Nanobody variants against a Streptosporangiales histidine kinase

The most distinctive residue of this site is a glycine in the middle of a helix. With no side chain, it leaves the backbone exposed beside a phenylalanine, a proline and a leucine. It belongs to our target, a histidine kinase from Streptosporangiales, of which the sequence below may be a single domain.

Target: MSHPLGTSPAPRRTPLDAEERVRAEAGFVPLVAQQLAENGRFRVSADTPELVEVFQGVARKVGELLGRPVVSYSNGRYMVITFAQGSALG

Starting nanobody: EVQLVESGGGLVQPGGSLTLSCAASGFTSSILAAAWYRQAPGKKRELVAFITFLGDPSYMDSVKGRFTISRDNAKNSVYLQMNSLRAEDTAVYYCAASLEGKPTLSWGQGTLVTVSS

Here is the predicted structure of the unmutated complex.
């Protein structure tokens, strides 16, 4: 139990803080961009709402990087990132 | 300047094992995500395995159960343990990494793996 009267809490390991979230997105963007450029899709485990949000951010940034619409979807265990259905038409 | 340096490639018999290593030099960069790719002669480069701090390792179907990707954050290094090697695993293997502060993947020069009787 952390000290209840205002001392700093001990470091913890599990949830991503804002800086970790930024680093996570930055880390995934080049990998995911490469995979979409080569294969049109990327699949990754994303079994928490936090991870789903990270990968949604990655998808937006990858779309900007590649100049093509990119979408993501999740089934609660996996996130798939792919070019939008209309990427062949615009 | 950060460089990725692969090692551990070589000639091995079918059924054999090799460990590939990839180290990031420059010491100020963290590997945020890492992958191994391979390219056989006349084929497209393909993703073999990847690992991030956010999820489990992932593998292409034909290497699942035989290859293991891992990372050592203290050494800023990434490994690919390859077991039960087959002739079809013959390729140049490339380390690729997303490094802190860099907007695109960084690539190594490649290390040749030859699986031959």
């Amino acid at each position: 139990m952390s000290h209840p009267l205002g001392t700093s809490p001990a470091p913890r390991r599990t949830p991503l803080d804002a800086e970790e979230r930024v680093r996570a997105e930055a880390g995934f963007v080049p990998l995911v961009a490469q995979q979409l450029a080569e294969n049109g899709r990327f699949r990754v485990s994303a079994d928490t709402p936090e991870l789903v949000e990270v990968f949604q951010g990655v998808a937006r940034k990858v779309g900007e990087l590649l100049g093509r619409p990119v979408v993501s979807y999740s089934n609660g265990r996996y996130m798939v990132i792919t070019f939008a259905q209309g990427s062949a038409l615009g | 300047e950060v460089q990725l340096v692969e090692s551990g490639g070589g000639l091995v018999q079918p059924g054999g094992s090799l460990t590939l290593s990839c180290a990031a030099s420059g010491f100020t960069s963290s590997i945020l995500a890492a992958a191994w790719y391979r390219q056989a002669p006349g084929k497209k480069r393909e993703l073999v395995a990847f690992i991030t701090f956010l999820g489990d390792p992932s593998y292409m179907d034909s290497v699942k159960g035989r290859f293991t990707i891992s990372r050592d954050n203290a050494k800023n290094s990434v490994y690919l343990q390859m077991n039960s090697l087959r002739a079809e695993d013959t390729a140049v293997y490339y380390c690729a990494a997303s490094l802190e502060g860099k907007p695109t993947l960084s690539w190594g020069q490649g290390t040749l793996v030859t699986v031959s009787s």

The structures are computed, and every effect on binding is a judgment drawn from the predicted interface, with nothing measured. Numbering runs sequentially along each chain and follows no antibody scheme.

In the starting model, CDR3 of the binder lies across that glycine, Gly27. Binder Ser98 hydrogen bonds to its backbone, binder Leu105 rests on target Pro30, Leu31 and Gln34, and binder Glu100 pairs with target Arg23. From CDR2, Phe50 meets target Leu31 and Phe42, while the framework reaches target Gln35 and Glu38. Each round alters the parent sequence, meaning the best design so far, and is compared with it. All swaps are in the binder.

The first round, Ser98Lys/Pro103Trp, is predicted to destabilize the complex. Both positions are in CDR3. Lysine still lies against target Gly27 and Pro30 but lacks the serine's backbone hydrogen bond, and tryptophan finds no steady partner where proline grazed target Pro30. The missing bond is a plausible cause, although the two swaps cannot be separated here.

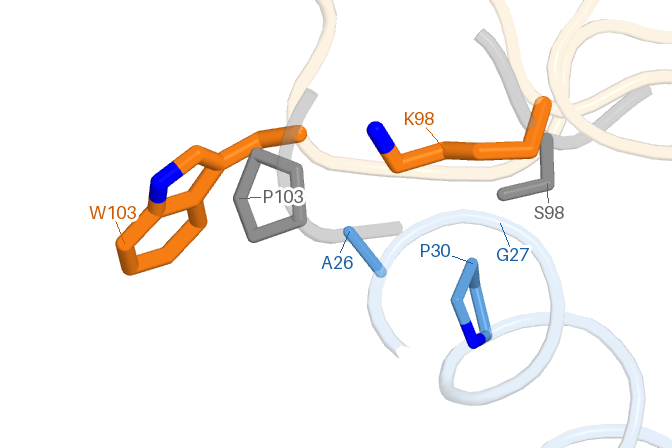
Ser98Lys/Pro103Trp near target Ala26, Gly27 and Pro30, with old side chains in gray, new ones in orange and target residues in blue. In every panel, a dashed line is a polar contact in that particular model; only those that persist from model to model count as bonds in the text.

Phe53Arg/Ser98Arg comes out far behind in the prediction. In the parent sequence, Phe53 of CDR2 leans on target Ala24, and Ser98 sits close against the target helix. The variant cannot be placed reliably, so there are no new contacts to read. Long cationic side chains may simply fit poorly at such close quarters.

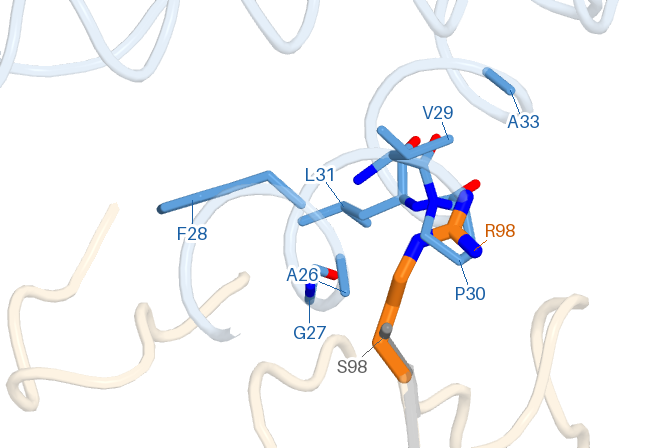
Ser98Arg, laid onto the parent's pose, with the target stretch from Ala26 to Leu31.

With Asp56Ile, predicted affinity is essentially unchanged. This CDR2 aspartate has no lasting contact with the target, whereas isoleucine lies against target Arg12. A nonpolar touch on a flexible, charged side chain seems to be worth little, and the starting design remains the parent sequence.

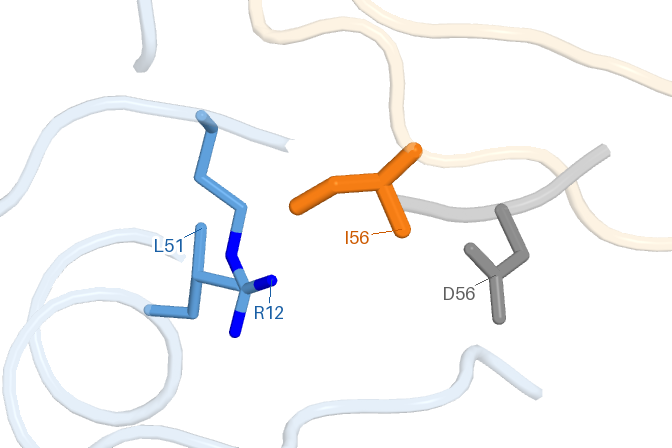
Asp56Ile with target Arg12 and Leu51.

Thr104Ser, in CDR3, comes out level in the prediction. Threonine and serine both merely brush target Pro30, so the methyl group that distinguishes them appears to do little at the interface. The swap is not kept.

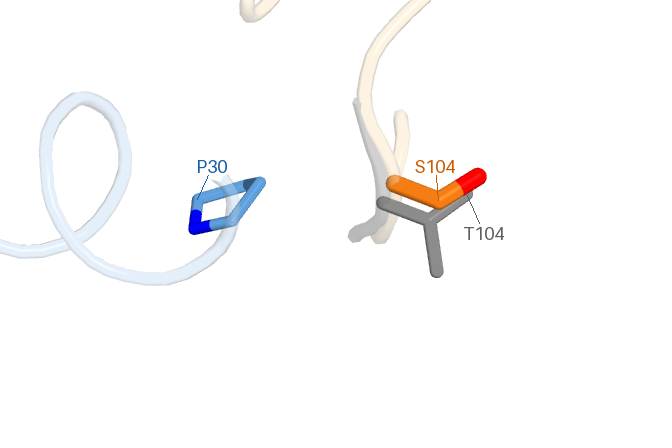
Thr104Ser beside target Pro30.

The Leu54Tyr/Ser98Ile variant is expected to be a much weaker binder. It replaces a CDR2 leucine that touches target Leu16, along with the serine bonded to target Gly27, and yields no trustworthy docked structure. Isoleucine has no hydroxyl and tyrosine is bulkier than leucine, so on this evidence either could be responsible.

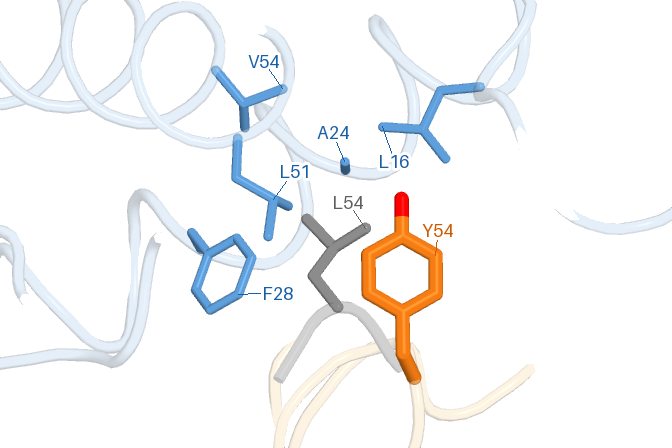
Leu54Tyr, superposed on the parent's pose, with target residues including Leu16, Ala24 and Phe28.

Asp56Met/Ser58Asp is predicted to stabilize the complex. Neither original CDR2 residue holds a steady contact. Now Met56 lies on target Leu51, and Asp58 hydrogen bonds to both the backbone and the side chain of Ser45, in a target strand. A flexible nonpolar chain suits the leucine, and a carboxylate is a good acceptor for amide and hydroxyl groups. Either swap may supply the gain, and both enter the parent sequence.

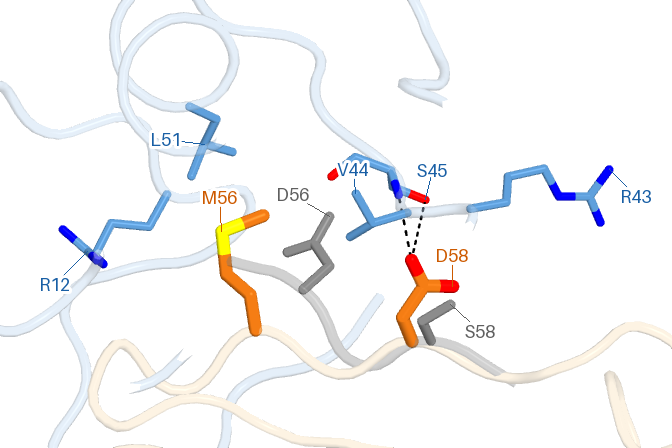
Asp56Met/Ser58Asp, with the old binder laid onto the new pose, near target Arg43, Val44, Ser45 and Leu51.

Gly55Ala makes no real difference to predicted affinity. Neither residue at this CDR2 position engages the target. Elsewhere, binder Leu47 picks up a contact with target Leu31, to no evident benefit, and the glycine stays.

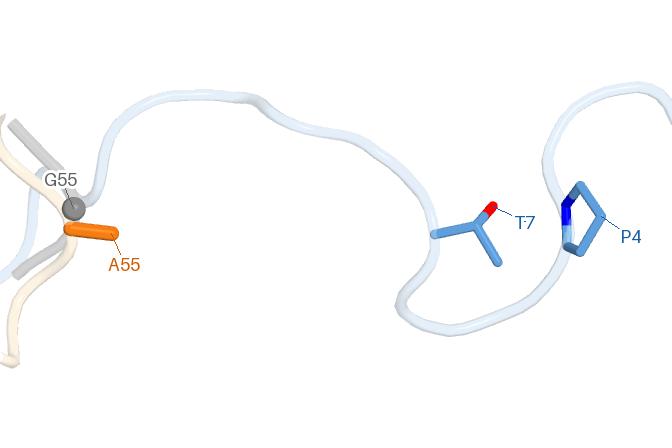
Gly55Ala with target Pro4 and Thr7.

With Ala33Tyr, in CDR1, predicted affinity decreases sharply. Alanine only just reaches target Gly27, while tyrosine presses on target Gly27 and Leu31 and hydrogen bonds to the backbone of the latter. The contacts look richer and so do not explain the result. My inference is that the ring is too large for the space and disturbs how the binder sits on the helix.

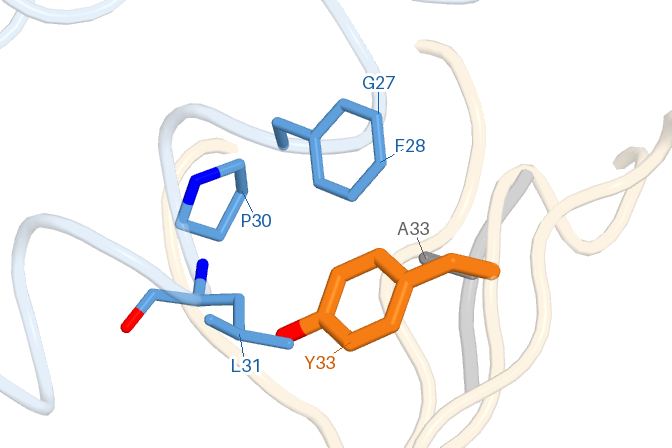
Ala33Tyr against target Gly27, Phe28, Pro30 and Leu31.

Phe50Leu/Gly55Val comes out behind in the prediction. In the current parent sequence, Phe50 spans target Phe28, Leu31, Phe42 and Val44, a hydrophobic patch joining helix and strand. Leucine keeps only Leu31 and Phe42 of that patch. The new valine reaches target Leu51, but binder Leu32 loses target Arg23 and binder Tyr37 loses target Leu31. Thinner coverage of the patch is a likely cause, though the valine may contribute.

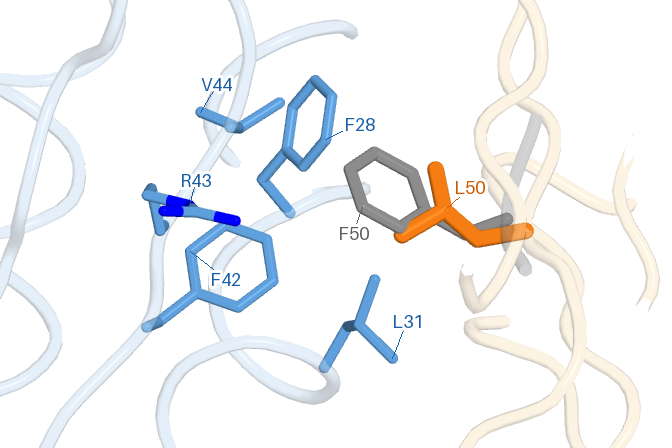
Phe50Leu among target Phe28, Leu31, Phe42, Arg43 and Val44.

Thr104Ile/Leu105Asn is predicted to destabilize the complex severely. The variant has no dependable pose, so we can reason only from the parent sequence, where Thr104 is peripheral and Leu105 covers target Pro30, Leu31 and Gln34. Putting a polar amide on that largely nonpolar surface is probably the more costly change.

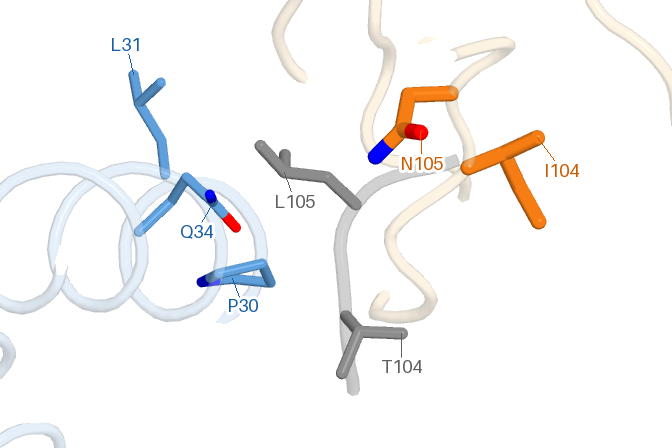
Thr104Ile/Leu105Asn, laid onto the parent's pose, with target Pro30, Leu31 and Gln34.

Ala33Val is expected to give a stronger binder. Where alanine hardly met target Gly27, valine settles on both Gly27 and its neighbour Phe28, and binder Leu47 gains target Leu31. Taken with the tyrosine result, this suggests a small hollow over the glycine, which alanine underfills and an aromatic ring overfills. Val33 joins the parent sequence.

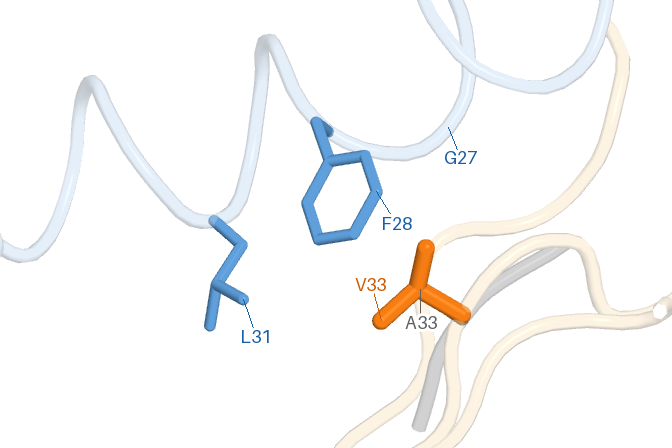
Ala33Val with target Gly27, Phe28 and Leu31.

Predicted affinity decreases with Phe53Asn/Pro103Asp. The binder's Phe53 lies along target Glu20, Arg23 and Ala24, whereas asparagine keeps only a glancing contact with that arginine. The aspartate skims target Pro30, as proline did, and also target Leu65. Losing the ring's broad contact with the helix could account for the drop, but so could freeing CDR3 from its proline.

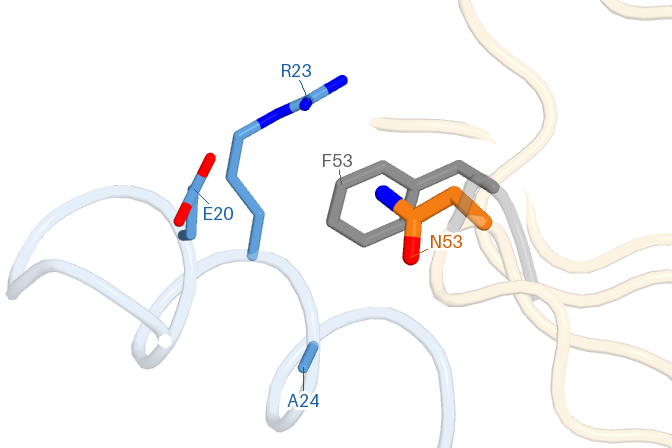
Phe53Asn beside target Glu20, Arg23 and Ala24.

Pro103Thr is neither superior nor inferior in the prediction. Both residues sit at the very edge of target Pro30. The binder's proline is retained, but its ring is apparently dispensable, which shifts suspicion in the previous round toward Phe53Asn or the aspartate's charge.

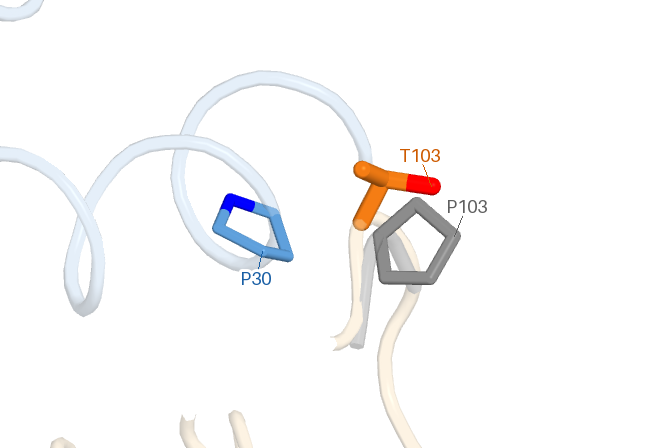
Pro103Thr next to target Pro30.

Val33Phe/Pro103Tyr falls far behind the parent sequence in the prediction. Phenylalanine keeps the valine's contacts with target Gly27 and Phe28 and adds target Leu31. Tyrosine rests on target Leu65, and binder Ser98 loses its packing against target Pro30. The swaps are not isolated, but the resemblance to Ala33Tyr supports the idea that a ring crowds binder position 33.

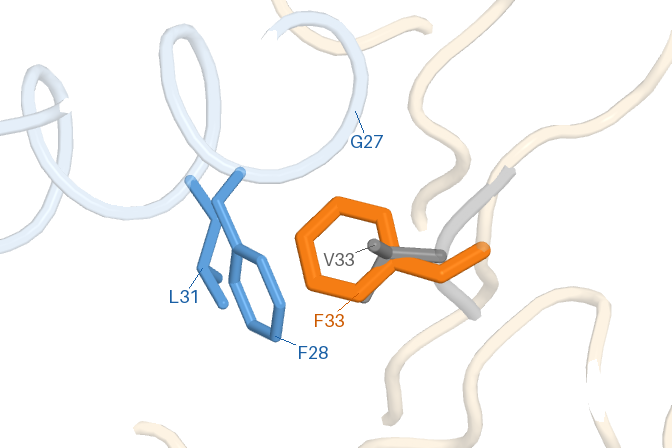
Val33Phe against target Gly27, Phe28 and Leu31.

Leu54Lys/Ser98Thr is expected to be a weaker binder. Leu54, which in this parent sequence touches target Glu20, gives way to a lysine that forms a salt bridge with it and also meets target Leu16. Threonine preserves the serine's packing and its hydrogen bond to target Gly27. The visible loss is elsewhere, in the bond from framework Lys44 to the backbone of target Glu38, so the local contacts leave this result unexplained.

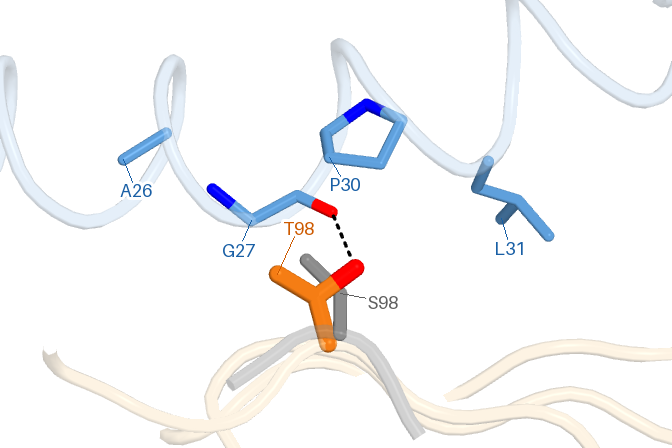
Ser98Thr with target Ala26, Gly27, Pro30 and Leu31.

Leu54Tyr on its own leaves predicted affinity about where it was. Tyrosine trades the leucine's contact with target Glu20 for faint ones with target Arg12, Arg13, Ala24 and Phe28, and binder Ser98 slips off target Pro30. The swap is not kept. Its tolerance here points to Ser98Ile as the main problem in Leu54Tyr/Ser98Ile, although the parent sequence has changed since then.

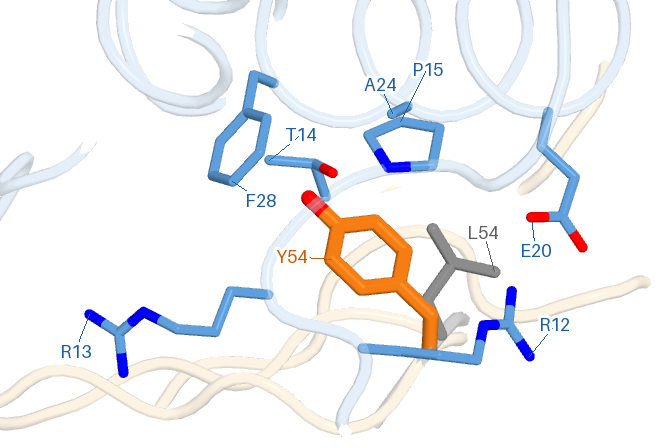
Leu54Tyr among target Arg12, Arg13, Glu20, Ala24 and Phe28.

Thr52Asp/Pro57Ile, in CDR2, comes out ahead in the prediction. Aspartate lies against target Phe28 as threonine did, and neither proline nor isoleucine has a steady target partner. The differences appear elsewhere: binder Met56 adds target Phe55 and binder Asp58 adds target Val44, while binder Leu32 releases target Ala26. The loop may be seating itself better, though neither swap can be credited alone. Both are carried forward.

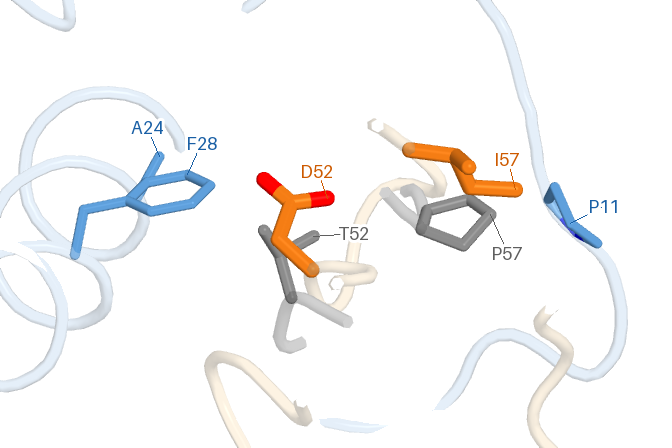
Thr52Asp/Pro57Ile with target Pro11, Ala24 and Phe28.

The best design of the series is therefore Ala33Val/Thr52Asp/Asp56Met/Pro57Ile/Ser58Asp. Its interface is modelled with confidence, and it is expected to be a far stronger binder than the start.

Final nanobody: EVQLVESGGGLVQPGGSLTLSCAASGFTSSILVAAWYRQAPGKKRELVAFIDFLGMIDYMDSVKGRFTISRDNAKNSVYLQMNSLRAEDTAVYYCAASLEGKPTLSWGQGTLVTVSS

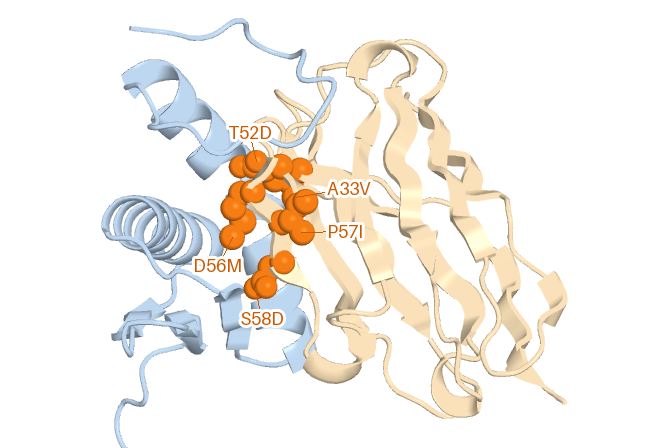
The whole final complex, with the target in pale blue, the binder in pale orange and the side chains that differ from the start as orange spheres.

The predictions favor a binder that fits closely around target Gly27. At binder position 33 that means a compact hydrophobic side chain, with valine preferred to alanine and aromatic rings best avoided. At position 98 it means serine, bonded to the exposed target backbone. Every variant replacing it fares worse, even with threonine, although each also carries a second swap.

Around that centre, the models favor substantial nonpolar side chains: binder Phe50 over target Phe28, Leu31, Phe42 and Val44, binder Phe53 on target Arg23 and Ala24, and binder Leu105 on target Pro30 and Leu31. Paired swaps that shrink these or make them polar all fall behind. In CDR2, the favored pairs are Met56 with Asp58, which offer a nonpolar chain to target Leu51 and Phe55 and an acceptor to target Ser45, and Asp52 with Ile57, whose effect seems indirect.

Polar contacts, untested by any swap, complete the final model, with binder Glu100, Arg45 and Asp61 forming salt bridges to target Arg23, Glu38 and Arg43 respectively. The single swaps at binder positions 54, 55, 103 and 104 change little, so there is some latitude there. Added contacts alone are a poor guide on this target, where the predictions favor small side chains over the glycine and broad hydrophobic cover beside it.